The target is a glyoxalase/bleomycin resistance protein/dioxygenase from Neptuniibacter.

Target sequence: MDFEFYAQRVFVTGFTEAVEFYSKVFSREPEFSDQSLGWAEFNLGGAKLALERLDADSDEVKELVGRFVGISLQVEDVSQSYRELVEQGVKFTGEPEKQVWGGTLAHFSDPEGNVISLFSM

Starting nanobody, numbered sequentially along the chain: QVQLQESGGGLVQSGGSLRLSCAASRNNARILVAGWYRQAPGNQRELVASIGVFGHTEYVDSVKGRFTISRDIAENTVYLQMNSLNPEDTAVYYCKGLVDENGKKAFYWGKGTQVTVSS

In silico complex, binder last:
């Protein structure tokens, strides 16, 4: 049995706004995107982050949207990325913090409250 | 070259049912996210139903409860079951999907299948 990583799914109800937000944060367009189908894929160095639309009336929204996603994205300098993204209006849960394991960590939110982590060594 | 092929259209009386199928032209081409669209004369093509990579479905209000989109992974086919048809459902129905063939992905449209609902 062979496993391959396909994508980390991030659930949104405002698909067009989400594609715009993540394109700005990642400074790149999605590799695939279709507004009517509510699906987009960003290639982040061989791993994929997928945006998947949920109907705003879906019961799943309460469980899947606006949560800590649990992915960590490596950048060269979290403090620098923090400053640039804050200037672009991206909300962080706090300032970058040095961790006991030696890295620096920060967390940002998308417009629907999904939380993604940045780190650097 | 991969193509999507619709089938199952035709003439049906009001209140009747049809099942549309959308299949990729090659064995090893998998249909990931997909949708059914329709276009009546003089109108823009509009989404009717969609199915996500992992099975989440969405429907426009005018077809909720009457239409069901599904996917058979073994047959590599996306279906639209249309029940309780009325003349306003008359249109050319198109399949669109993100298709993966050996790691190469692209969006494709089918050529359409006519559905005509007589009063």

All the structures and outcomes here are computed, and none comes from experiment.

## Candidate 1: positions 52 and 58

We begin in the binder's CDR2, with glycine 52 to serine and glutamate 58 to tyrosine. The pair is predicted to leave the binder better able to bind, and it becomes the current lead.

Glycine made no steady contact, whereas serine sits against the target's Glu52 and hydrogen bonds to it. At position 58, we trade a salt bridge with the target's Arg53 and a hydrogen bond to its Asp55 backbone for a ring lying against both residues. The binder's Leu47 and Ser50 also come into contact. Since the edits arrive together, we can't credit either alone.

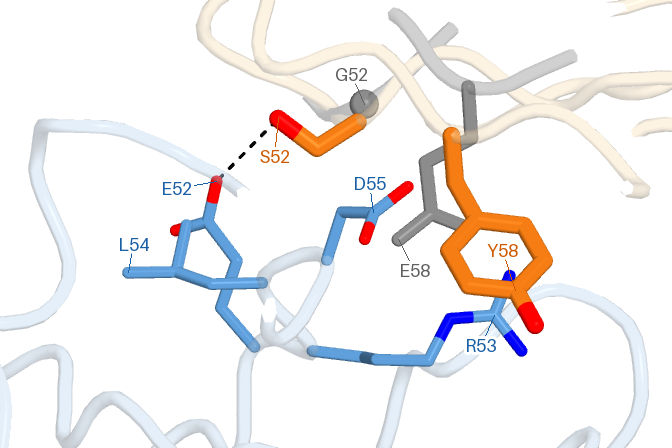
Glycine 52 to serine and glutamate 58 to tyrosine, with old side chains in gray, new ones in orange, and the target's Glu52, Arg53, Leu54 and Asp55 in blue. Here and below, any dashes link polar atoms that lie close in one sampled model; some don't hold up in repeat predictions, and the text doesn't count them.

## Candidate 2: position 50

Staying in CDR2, we take serine 50 to glycine. Benchmarked against the current lead, this ranks far lower for predicted binding. Serine rests on the target's Leu37 and hydrogen bonds to its Arg53. Glycine keeps neither contact, which suggests that this small hydroxyl side chain does a lot of work.

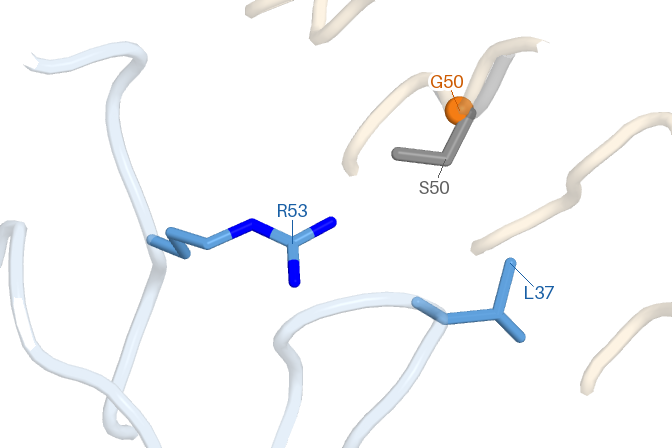
Serine 50 to glycine, with the target's Leu37 and Arg53.

## Candidate 3: position 53

With valine 53 to leucine in place in CDR2, the target is engaged about as well in the model, and the current lead stays. Valine touches the target's Trp39, while the longer leucine meets its Tyr6 instead. Swapping one aromatic partner for another seems to be an even trade.

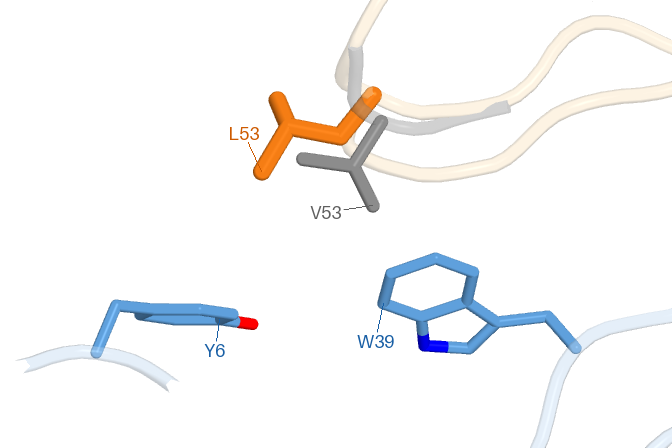
Valine 53 to leucine, with the target's Tyr6 and Trp39.

## Candidate 4: position 105

With lysine 105 to isoleucine, in CDR3, the binder is expected to bind less tightly, so we keep lysine. It forms a salt bridge with the target's Glu41, hydrogen bonds to Tyr6 and leans on Phe32, though it also lies near the positive Lys48. Isoleucine retains only the Phe32 contact. Losing the polar interactions probably outweighs both the relief from repulsion and a new contact between the binder's His56 and the target's Phe11.

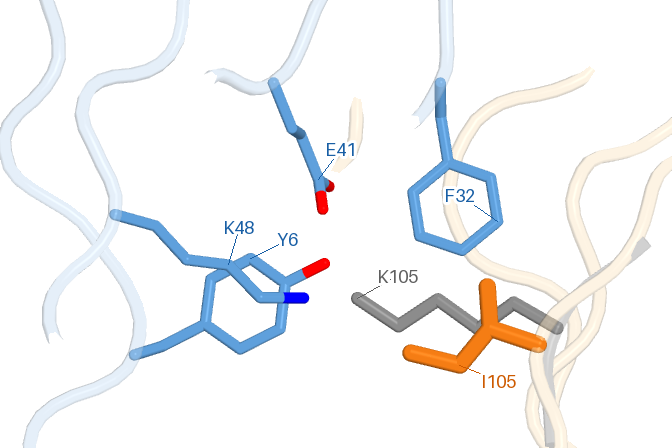
Lysine 105 to isoleucine, with the target's Tyr6, Phe32, Glu41 and Lys48.

## Candidate 5: position 58

Next is tyrosine 58 to tryptophan, and we drop it, because predicted binding is worse. Both rings lie against the target's Arg53 and Asp55, so the extra bulk finds no new partner. Elsewhere, the binder's Phe54 gains the target's Tyr6, but the binder's Asp61 ends up near the target's Asp57. That meeting of negative charges may contribute to the loss.

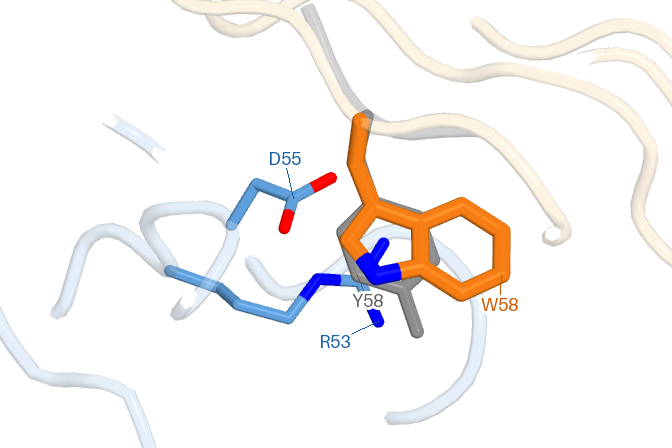
Tyrosine 58 to tryptophan, with the target's Arg53 and Asp55.

## Candidate 6: position 59

One residue along, tyrosine 59 to asparagine is predicted to leave the binder about as able to bind, and we don't carry it forward. Either side chain only grazes the target's Asp55, so there seems little to lose. The binder's Phe54 again picks up the target's Tyr6, without a clear benefit.

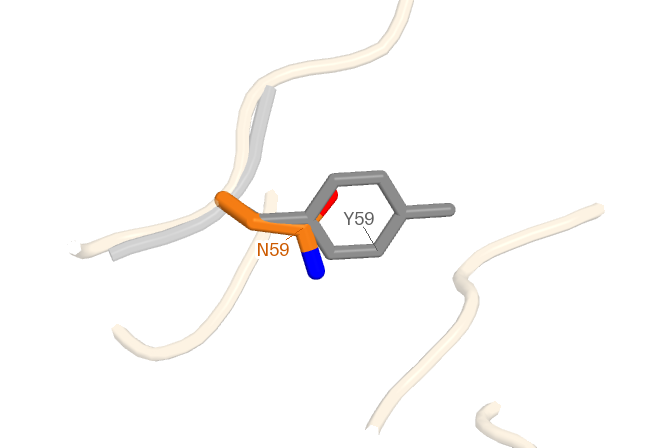
Tyrosine 59 to asparagine, with no target residue close enough to be drawn.

## Candidate 7: position 35

Now to CDR1, and glycine 35 to aspartate. Against the current lead, it ranks far lower for computed binding. Glycine just brushes the target's Leu37, and with aspartate we get no reliable model of the complex, so there are no new contacts to read. Plausibly, a charged side chain is hard to fit beside that hydrophobic residue.

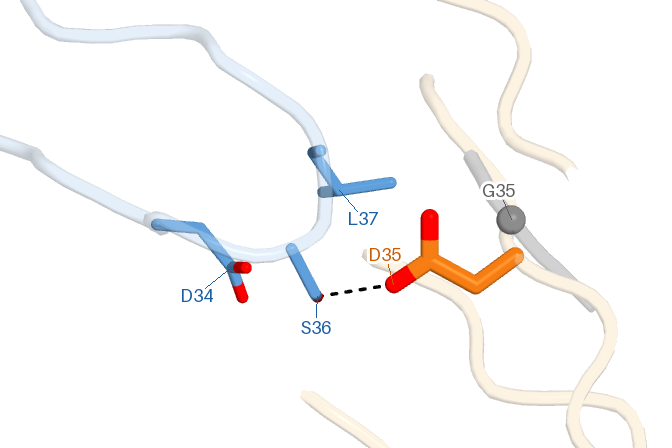
Glycine 35 to aspartate, with the target's Asp34, Ser36 and Leu37.

## Candidate 8: position 56

With histidine 56 to threonine in CDR2, the target is predicted to be engaged better, and this becomes the current lead. Histidine lay against the target's Leu54 and hydrogen bonded to its Glu60. Threonine gives those up to hydrogen bond with the target's Glu52, already the partner of the binder's Ser52. A short hydroxyl side chain seems well placed for that carboxylate. The binder's Phe54 also gains the target's Tyr6, though that brought no improvement in earlier candidates.

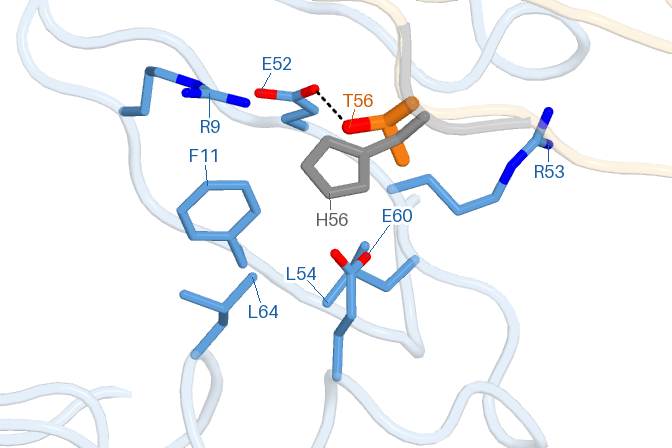
Histidine 56 to threonine, with target residues including Glu52, Leu54 and Glu60.

## Candidate 9: position 50

With serine 50 to leucine, the binder is expected to bind far less tightly, and serine stays. No dependable bound arrangement emerges. Leucine can't make serine's hydrogen bond to the target's Arg53, and it may crowd the target's Leu37. Taken with the glycine result, this points to a site that needs something both small and polar.

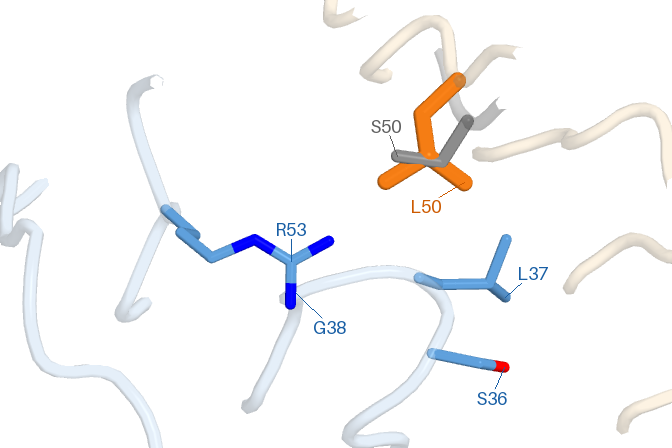
Serine 50 to leucine, with the target's Ser36, Leu37, Gly38 and Arg53.

## Candidate 10: position 54

Phenylalanine 54 to tyrosine, in CDR2, is one to discard, as it binds worse in the prediction. Phenylalanine nestles against the target's Tyr6, Arg9 and Trp39. Tyrosine keeps Arg9 and Trp39 but loses Tyr6, and its hydroxyl gains no hydrogen bond to the target. The plain ring apparently fits this patch more fully.

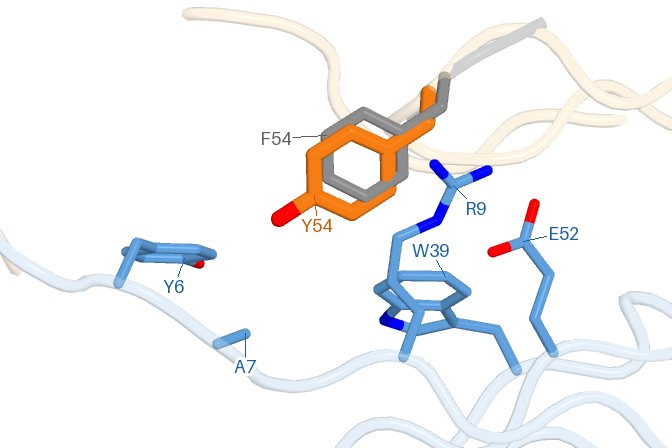
Phenylalanine 54 to tyrosine, with target residues including Tyr6, Arg9 and Trp39.

## Candidate 11: position 98

Back in CDR3, leucine 98 to asparagine is predicted to leave the binder far less able to bind, so leucine remains. Both side chains touch the target's Phe32, and the contacts alone don't explain the drop. The likely reason is chemical: an amide gives up favorable interactions with water to sit against a phenyl ring, whereas leucine benefits from being buried.

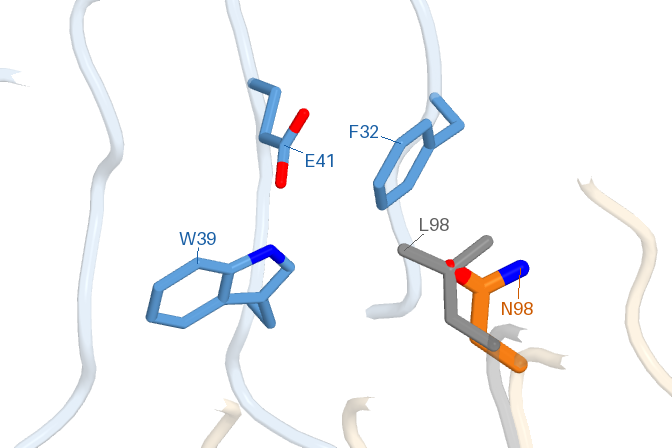
Leucine 98 to asparagine, with the target's Phe32, Trp39 and Glu41.

## Candidate 12: position 58

We return to CDR2 for tyrosine 58 to glutamine. It ranks far below the current lead for predicted binding, and we keep tyrosine. Glutamine still touches the target's Arg53 and Asp55, and even adds hydrogen bonding to Arg53, including its backbone. But the binder's Ser50 loses its own bond to that arginine, and the binder's Lys96 loses the target's Leu37. So a new hydrogen bond may come at a neighbor's expense. With tryptophan also falling short, the size and shape of tyrosine seem to matter.

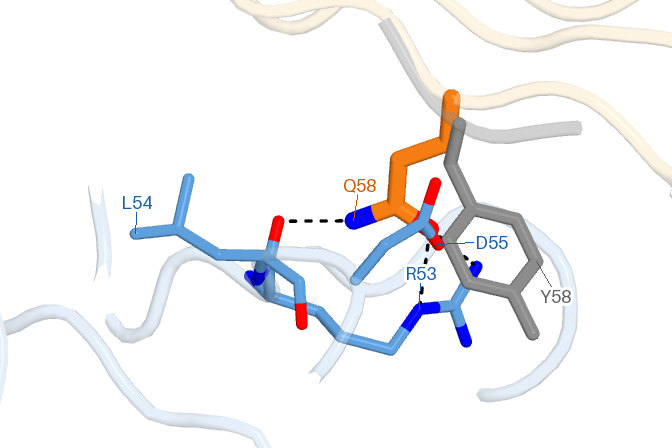
Tyrosine 58 to glutamine, with the target's Arg53, Leu54 and Asp55.

## Candidate 13: position 34

With alanine 34 to serine in CDR1, the modelled binder engages the target about equally well, and the current lead is unchanged. Both residues make only glancing contact with the target's Leu37, and the added hydroxyl finds no partner on the target.

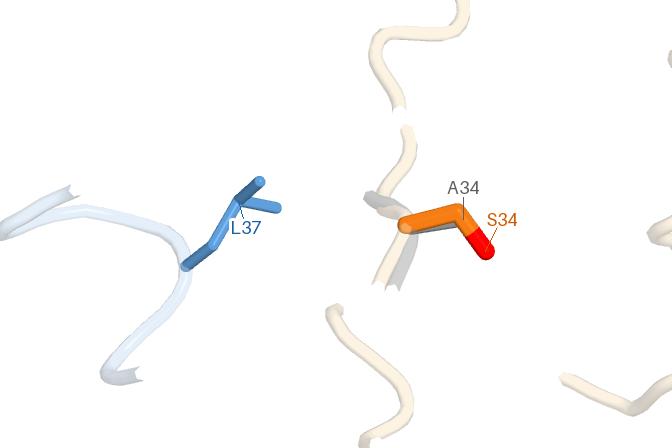
Alanine 34 to serine, with the target's Leu37.

## Candidate 14: position 54

With phenylalanine 54 to leucine, the binder is expected to hold the target less tightly, so phenylalanine stays. Leucine still reaches the target's Arg9 but loses Tyr6 and Trp39. Being hydrophobic seems insufficient here. As with tyrosine, the replacement covers less of the patch than the phenyl ring does.

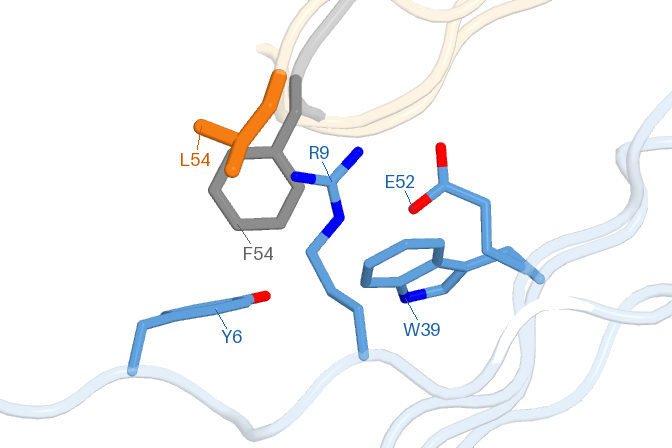
Phenylalanine 54 to leucine, with the target's Tyr6, Arg9, Trp39 and Glu52.

## Candidate 15: positions 52 and 56

Here we pair serine 52 to glycine with threonine 56 to asparagine, and set the pair aside, since predicted binding is worse. Glycine loses serine's contacts with the target's Trp39 and Glu52, while asparagine rests on the target's Leu54 instead of bonding to Glu52. Neither position now hydrogen bonds to that glutamate. That plausibly explains the loss, though we can't divide it between the edits.

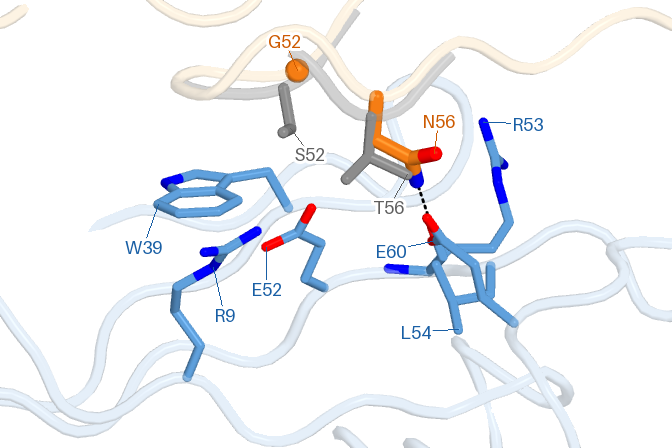
Serine 52 to glycine and threonine 56 to asparagine, with target residues including Trp39, Glu52 and Leu54.

## Candidate 16: position 32

Leucine 32 to glycine, in CDR1, is predicted to leave the binder better able to bind, and we adopt it as the current lead. Leucine only skimmed the target's Tyr6, and glycine makes no lasting contact. The binder's Lys105 even loses its hydrogen bond to Tyr6, so the contacts don't explain the gain. Glycine may let the loop settle more comfortably, but that is conjecture.

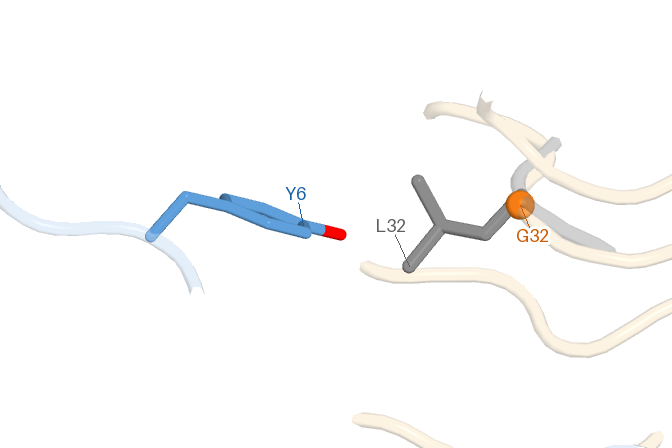
Leucine 32 to glycine, with the target's Tyr6.

## Candidate 17: position 56

Threonine 56 to glycine ranks lower than the current lead for computed binding, so threonine stays. The hydrogen bond to the target's Glu52 shrinks to a faint touch. This time the binder's Ser52 is left in place, which supports the idea that threonine's hydroxyl contributes in its own right, beyond simply being smaller than histidine.

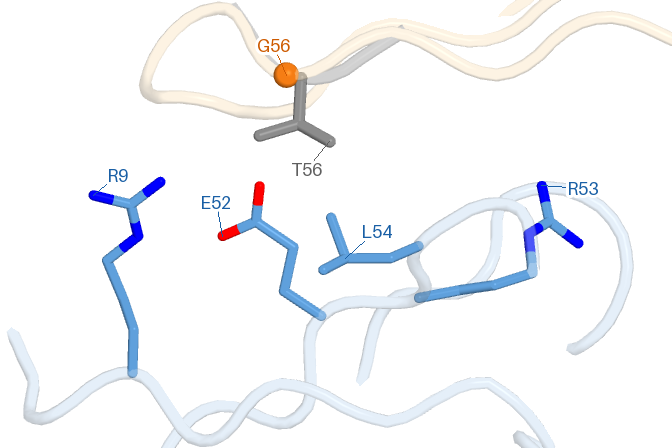
Threonine 56 to glycine, with the target's Arg9, Glu52, Arg53 and Leu54.

## What the predictions favor

The best design overall is candidate 16, which carries leucine 32 to glycine, glycine 52 to serine, histidine 56 to threonine and glutamate 58 to tyrosine. Its predicted binding is far better than the starting nanobody's, and its interface is modelled with confidence.

Final sequence: QVQLQESGGGLVQSGGSLRLSCAASRNNARIGVAGWYRQAPGNQRELVASISVFGTTYYVDSVKGRFTISRDIAENTVYLQMNSLNPEDTAVYYCKGLVDENGKKAFYWGKGTQVTVSS

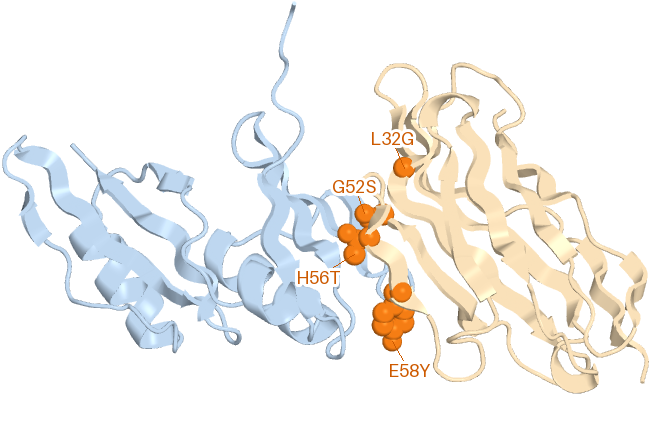
The whole final complex, with the target in pale blue, the binder in pale orange and the side chains that differ from the start as orange spheres.

In CDR2, the predictions favor small hydroxyl side chains: Ser50 for the target's Arg53, and Ser52 and Thr56 for its Glu52. Beside them, they favor phenylalanine at 54, against the target's Tyr6, Arg9 and Trp39, and tyrosine at 58, against its Arg53 and Asp55. In CDR3, they favor hydrophobic Leu98 on the target's Phe32 and positive Lys105 by its Glu41. In CDR1, glycine is preferred at 32, for unclear reasons.

Other contacts go untested. The binder's Val33, Tyr37, Leu47 and Phe107 gather around the target's Phe32 to Trp39 stretch. Its Lys96 pairs with the target's Asp34, and its Lys64 with Asp55 and Asp57.

Binder positions 34, 53 and 59 tolerate the replacements tried. The predictions warn most strongly against aspartate at 35, removing or enlarging the side chain at 50, and putting an amide in place of Tyr58 or Leu98. They also discourage tryptophan at 58, tyrosine or leucine at 54, losing the charge at 105, and giving up the hydroxyls that face the target's Glu52.